The target is acetolactate synthase from Rhodobacterales.

Target sequence: MIQKAQISSVCALLAATSVQAQSMIEVPSGQPVTFQDVIWEAEGDENTYRFRYIAPEIARDGGSIDFDEAEGDLRYLCEQSALPALKRKERPVARIVITLSDRPVAFGETDPQATQFFDSYTPQGNSCIWEGF

Starting nanobody, numbered sequentially along the chain: EVQLVESGGRLVRTGGSLRLSCAASGFTFSIYIMGWFRQAPGKEREVVAAIKTSSGETTHASFVKGRFTISRDNAKNTVYLQMNSLKPEDTAVYYCAARTGSGEPRLENYQYWGQGTQVTVSS

The two are predicted to dock like this:
Amino acid sequence: MIQKAQISSVCALLAATSVQAQSMIEVPSGQPVTFQDVIWEAEGDENTYRFRYIAPEIARDGGSIDFDEAEGDLRYLCEQSALPALKRKERPVARIVITLSDRPVAFGETDPQATQFFDSYTPQGNSCIWEGF
Amino acid sequence: EVQLVESGGRLVRTGGSLRLSCAASGFTFSIYIMGWFRQAPGKEREVVAAIKTSSGETTHASFVKGRFTISRDNAKNTVYLQMNSLKPEDTAVYYCAARTGSGEPRLENYQYWGQGTQVTVSS
Repeated sequence: MIQKAQISSVCALLAATSVQAQSMIEVPSGQPVTFQDVIWEAEGDENTYRFRYIAPEIARDGGSIDFDEAEGDLRYLCEQSALPALKRKERPVARIVITLSDRPVAFGETDPQATQFFDSYTPQGNSCIWEGF
Repeated sequence: EVQLVESGGRLVRTGGSLRLSCAASGFTFSIYIMGWFRQAPGKEREVVAAIKTSSGETTHASFVKGRFTISRDNAKNTVYLQMNSLKPEDTAVYYCAARTGSGEPRLENYQYWGQGTQVTVSS
């Protein structure tokens, strides 16, 4: 009746199903940034792609990155992460929205404790032109 | 307490020019974007122009491009709207607004608003 003692070894094998770490994205500020998701919104002939990223260091409490430092990161993510991905898939793009959030927030919901920075861009060639709204 | 105070609205003739000012005070936190909005009677409020408070980067609605220019005087915490080649369609109450973090990039995410200044363009 050795198999009951082997069950403890099988439980150790179940611990090998650990969650995979998300890839970090290098940005100009040097803060840690990871990709969250992309939300596609098509209205008529216009396509908006919302690229959402997690950046814990922008948090109002305890974060080390303010808006001035993060502003360059937003444009960088548009030009070096979002726009290349959309071009590789040959997607028609009217607008790209870049979101940094210190924590995950469900799309379409508001979290008063979350810090979020947004910028909207129109792609022009290999550049992202800031829209401001 | 945060305050945005617009000034400079008045009656002008078609083809005329006008400069609006918005003085900002009471901020103890970062404001990311300041903007000018307008609302004509019976119409929805619409964006005119916006400026980033850090870089000074600007954008303008297509219906005013080439005629209106947003600018900022960093030393005075003041944004301006230079309005040239005015048309009767530009008649509206003009509002200054400011946006901090939180929320999607939408008009409803501007948290701070001035009281408005009336611009009237006569034929």

All structures and outcomes here are computed predictions, judged at the interface, rather than measurements.

## Step 1: K52→Y + G103→L

Given K52→Y + G103→L, the variant is expected to bind less well than the starting design. In the binder's CDR2, K52 forms salt bridges with target E71 and D119 and lies against W130, while G103 in CDR3 only grazes target Q116 and F118. The variant cannot be placed reliably. Losing the lysine's charge is a plausible cause, but the swaps cannot be separated, and the start remains the current lead.

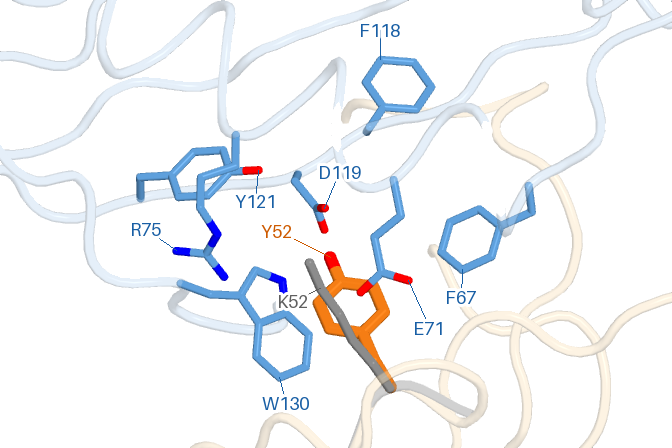
K52→Y, with the variant laid onto the earlier pose, shows the old side chain in gray, the new in orange, and target residues including E71, D119 and W130 in blue. Dashes in these pictures mark polar contacts in a single prediction; only those that persist from model to model count as bonds in the text.

## Step 2: E57→S + E104→P

Applied to this binder, E57→S + E104→P is predicted to weaken binding. Binder E57 pairs with target R75 and rests on W130, and binder E104 pairs with target R50. Neither replacement is charged, which may be why no dependable pose emerges. Both are dropped.

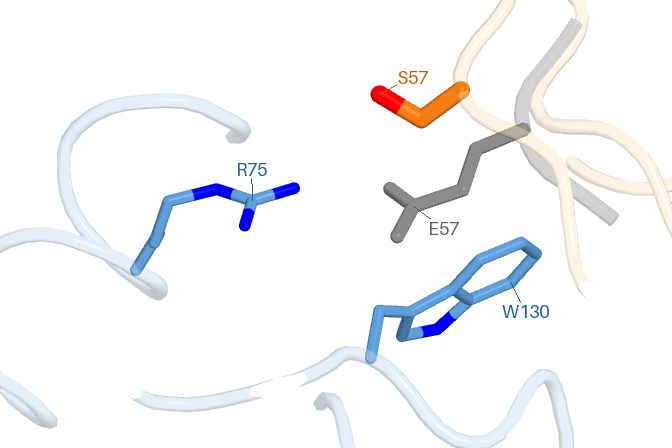
E57→S is shown with target R75 and W130.

## Step 3: G103→A

The G103→A variant is predicted to bind better and becomes the current lead. Alanine, like glycine, only brushes target F118, so direct contact explains little. Elsewhere, binder G101 gains a main-chain hydrogen bond with target F118, and binder Y32 settles against target E71, which loses its hydrogen bond to binder S55. The methyl group may steer a flexible CDR3 toward a shape that pairs with the target's strand.

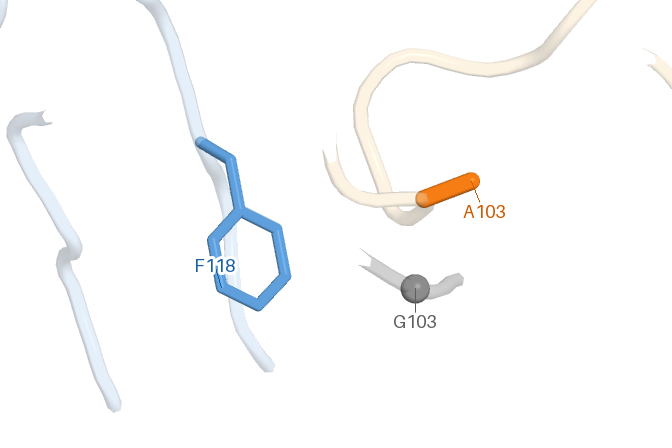
G103→A is shown beside target F118, with the old binder laid onto the new pose.

## Step 4: G101→Q + E104→G

Should G101→Q + E104→G be made, recognition of the target is expected to deteriorate sharply. In the current lead, G101 bonds to the backbone of target F118, while binder E104 leans on that residue and pairs with target R50. The variant has no trustworthy pose. Glycine at 104 removes a charge and probably loosens the loop, though the glutamine could also contribute.

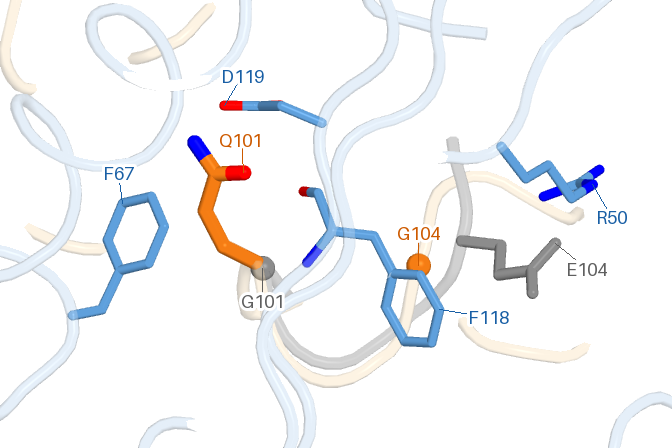
G101→Q + E104→G is shown with target R50, F67, F118 and D119.

## Step 5: E104→V

After E104→V, the binder is predicted to show a large loss in affinity relative to the current lead. Valine could in principle lie against target F118, but it cannot replace the salt bridge to target R50, and again no reliable pose is found. With this position changed alone, the glutamate itself looks important.

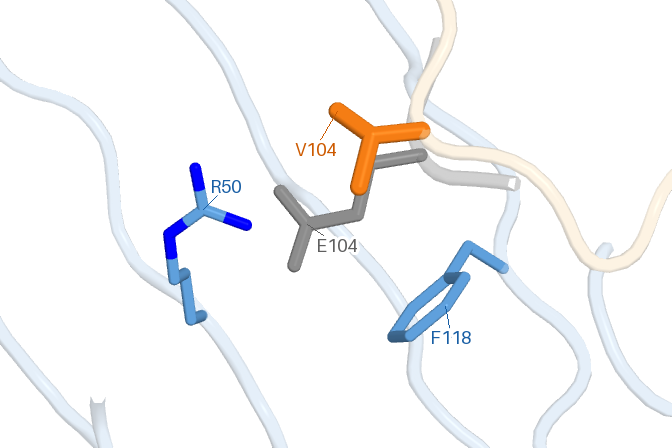
E104→V is shown with target R50 and F118.

## Step 6: G101→Y

With G101→Y, computed affinity stays about where it was. Tyrosine keeps glycine's main-chain bond to target F118, adds packing against target F67 and D119, and hydrogen-bonds to E71. Binder Y32, however, loses its own contacts with those same side chains. One tyrosine seems simply to take over from another, and the current lead keeps G101.

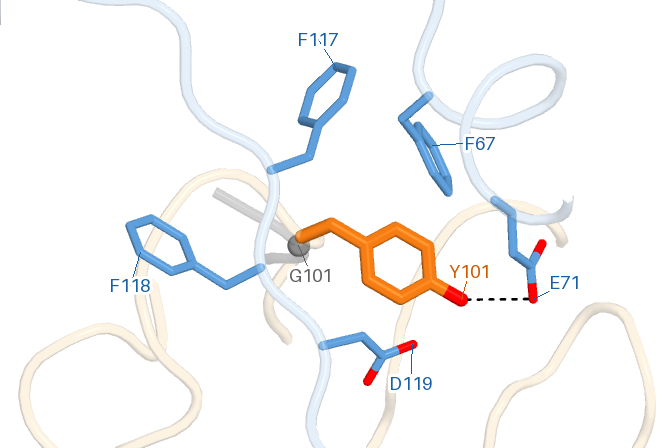
G101→Y is shown with target F67, E71, F117, F118 and D119.

## Step 7: G101→P

Given G101→P, the variant is expected to surpass the current lead, and the swap is carried forward. The main-chain bond to target F118 survives, and the proline ring meets F67 on a target helix. Binder Y32 again gives up contacts, while binder A50 reaches target W130 and binder S55 regains target E71. Since tyrosine also reaches F67 without a net benefit, proline's advantage may lie in stiffening the loop.

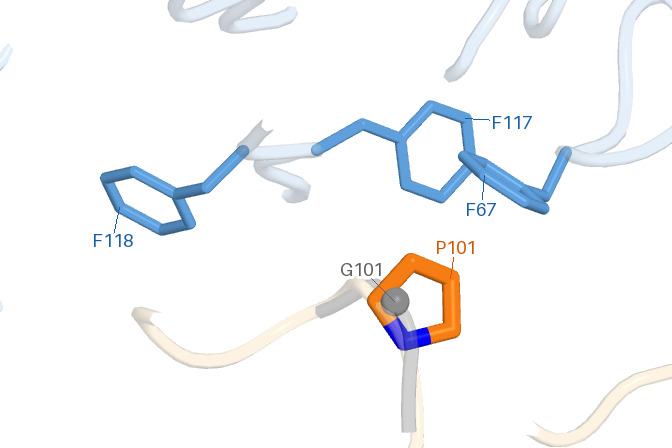
G101→P is shown with target F67, F117 and F118.

## Step 8: K52→F

In this binder, K52→F is predicted to be detrimental to binding. Phenylalanine retains the packing against target E71 and W130 and adds F67, and binder S54 picks up a hydrogen bond to target D68. But the salt bridges to target E71 and D119 are gone. Extra packing apparently cannot repay the lost charge in this acidic spot, so lysine stays.

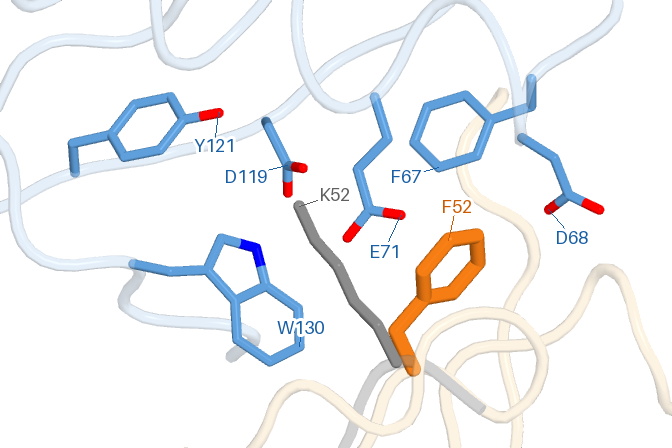
K52→F is shown among target residues including F67, D68, E71, D119 and W130.

## Step 9: I33→V + A103→V

The I33→V + A103→V variant binds better in the prediction and becomes the current lead. Locally, little changes: binder V33 in CDR1 sits on target W130 as isoleucine did, and binder V103 still hardly reaches target F118. Binder Y32 returns to target F67 and E71, hydrogen-bonding to the latter. Meanwhile binder K52 loses its packing against target E71 and its salt bridge to D119, and binder S55 lets go of E71. The interface seems to resettle, and neither swap can take the credit alone.

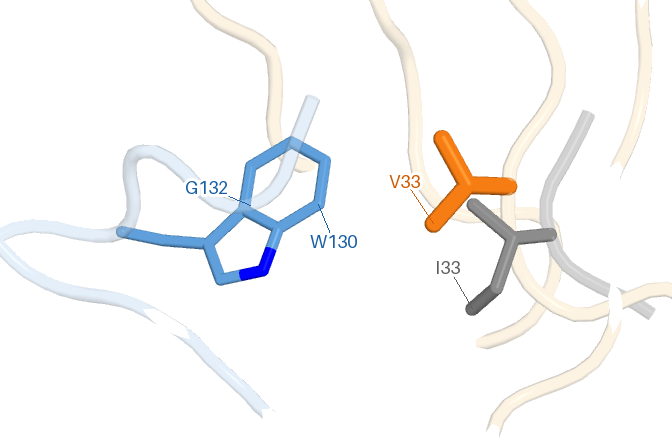
I33→V is shown with target W130 and G132.

## Step 10: V103→G

Should V103→G be made, binding is expected to become much weaker. Either residue only skims target F118, yet with glycine, hydrogen bonds are lost between binder Y32 and target E71 and between the backbone of binder P105 and target R95. As in step 3, a side chain here appears to help by restraining the loop. Valine stays, though this comparison does not rank it against alanine.

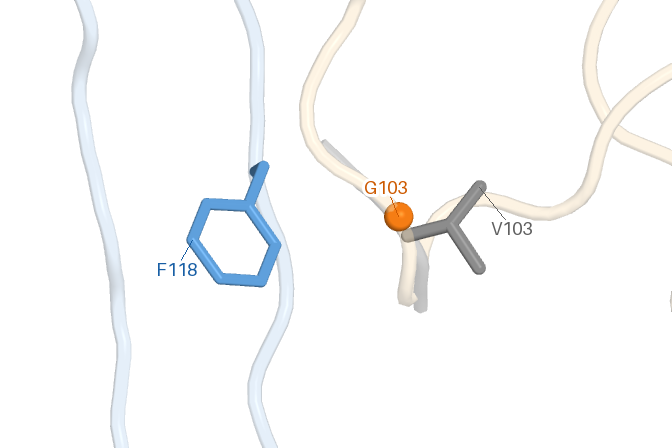
V103→G is shown beside target F118.

## Step 11: R99→N

After R99→N, predicted affinity falls far below that of the current lead. Binder R99, in CDR3, hydrogen-bonds to the backbone of target G132 and F133 and lies against F133 at the end of the chain. Asparagine makes no lasting contact, presumably because it is too short, and binder Y110 also loses its packing against target F133. Gains elsewhere, including a restored salt bridge from binder K52 to target D119, do not compensate.

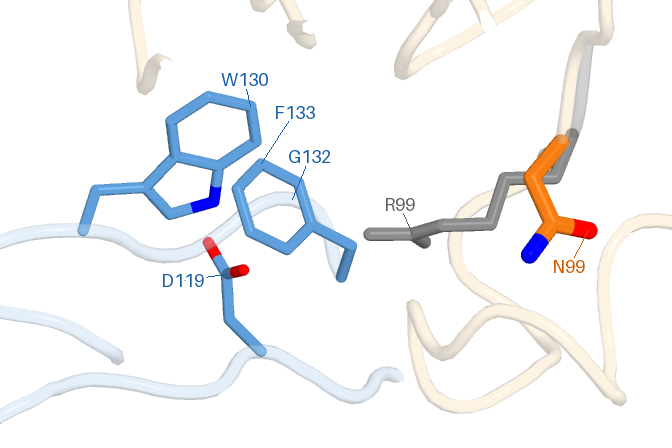
R99→N is shown with target D119, W130, G132 and F133.

## Step 12: E104→P

With E104→P alone, affinity is expected to drop steeply. Proline still rests on target F118, but the salt bridge to target R50 disappears, and the neighbouring binder P105 loses its contacts with target R95 and G132. Proline may distort the loop, but the missing carboxylate is common to every replacement at 104 and is the simpler explanation.

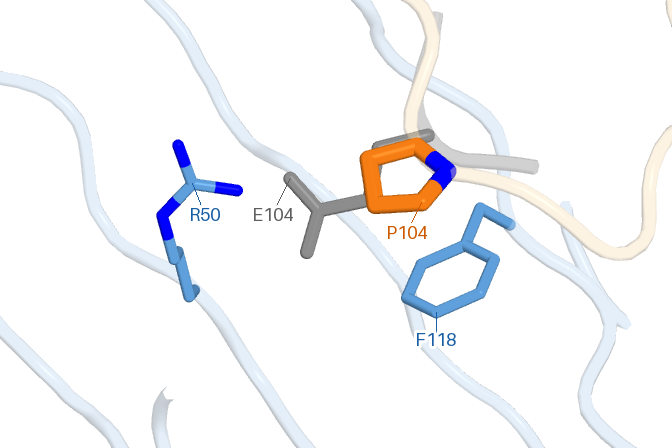
E104→P is shown with target R50 and F118.

## Step 13: E57→L + T59→S

Given E57→L + T59→S, the variant is expected to fall far short of the current lead. Leucine keeps the contact with target W130 but forfeits the salt bridge to R75. Serine, like threonine, lies against target W130, E131 and F133, though its hydrogen bond moves from E131 to the W130 backbone. Binder Y32 also comes away from target F67 and E71. The lost charge pair is a likely cause, but neither this step nor step 2 isolates it.

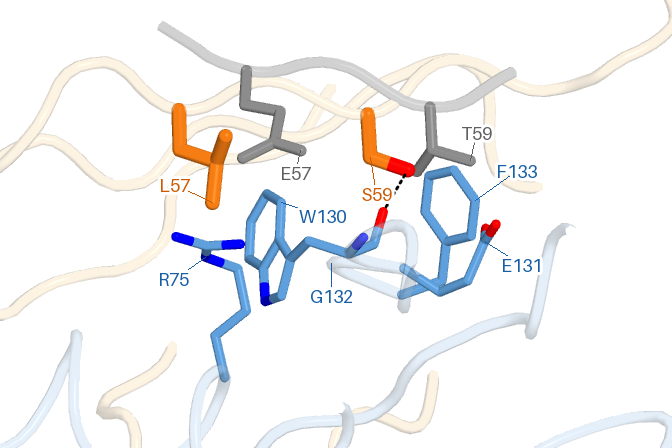
E57→L + T59→S is shown with target R75, W130, E131, G132 and F133.

## Step 14: V33→L

Applied to the current lead, V33→L is predicted to be strongly detrimental to binding. Leucine keeps valine's contact with target W130 and extends to G132. However, binder P105 loses its packing against target G132, and binder R99 loses its hydrogen bond to the backbone of target F133. Despite some polar contacts gained elsewhere, the longer side chain seems to crowd the target's tail away from CDR3.

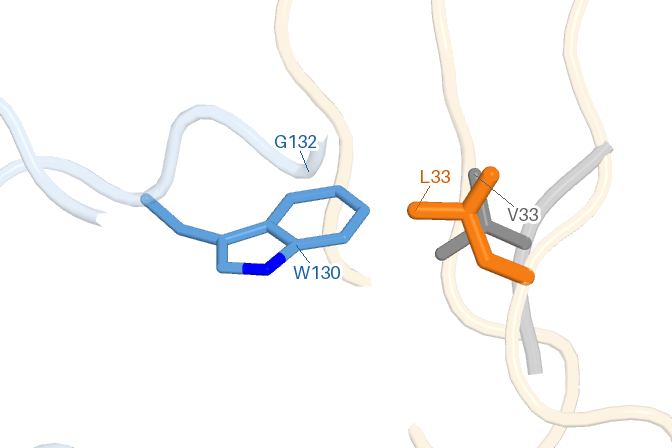
V33→L is shown with target W130 and G132.

## Step 15: K52→L

The K52→L variant is predicted to bind far worse than the current lead. Binder K52 pairs with target E71 and rests on W130, despite the like charge of target R75 nearby. With leucine, no convincing pose is found. As with phenylalanine, a hydrophobic side chain appears unable to stand in for the positive charge.

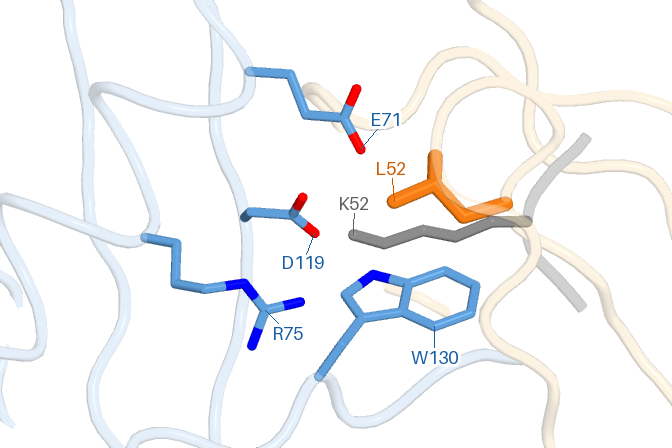
K52→L is shown with target E71, R75, D119 and W130.

## The best design and what the target wants

The best design is that of step 9, which carries I33→V + G101→P + G103→V relative to the start. It is predicted to bind far better than the starting design, with a confidently modelled interface.

Final sequence: EVQLVESGGRLVRTGGSLRLSCAASGFTFSIYVMGWFRQAPGKEREVVAAIKTSSGETTHASFVKGRFTISRDNAKNTVYLQMNSLKPEDTAVYYCAARTPSVEPRLENYQYWGQGTQVTVSS

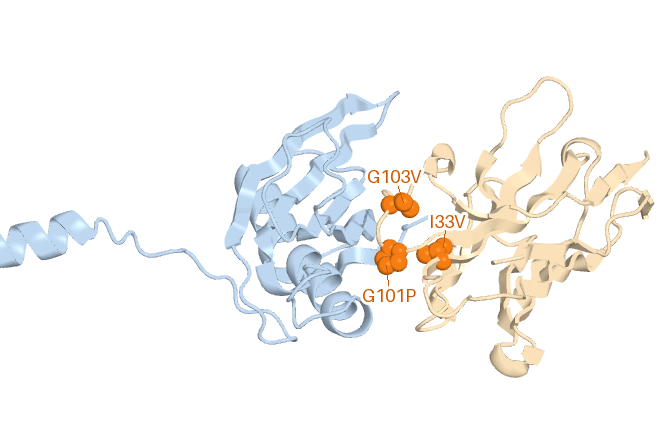
The whole final complex is shown with the target in pale blue, the binder in pale orange, and the side chains that differ from the start as orange spheres.

The predictions favor a binder that surrounds target W130 through F133 and matches the charges nearby. Binder V33, V47, A50, T59 and Y110 pack around that tail, and the long R99 side chain holds its backbone. The best-supported charges are lysine at binder 52, facing target E71, and glutamate at binder 104, facing target R50. Glutamate at binder 57, facing target R75, also looks worth keeping, though the evidence comes only from paired swaps.

Along the target's F118 strand, the predictions favor proline at binder 101 and a compact side chain such as valine or alanine at 103, probably because they restrain CDR3. In the final model, binder Y32 joins P101 against the target's helix. The predictions disfavor glycine at binder 103, leucine at 33, a short amide at 99, and trading a salt bridge for hydrophobic contact.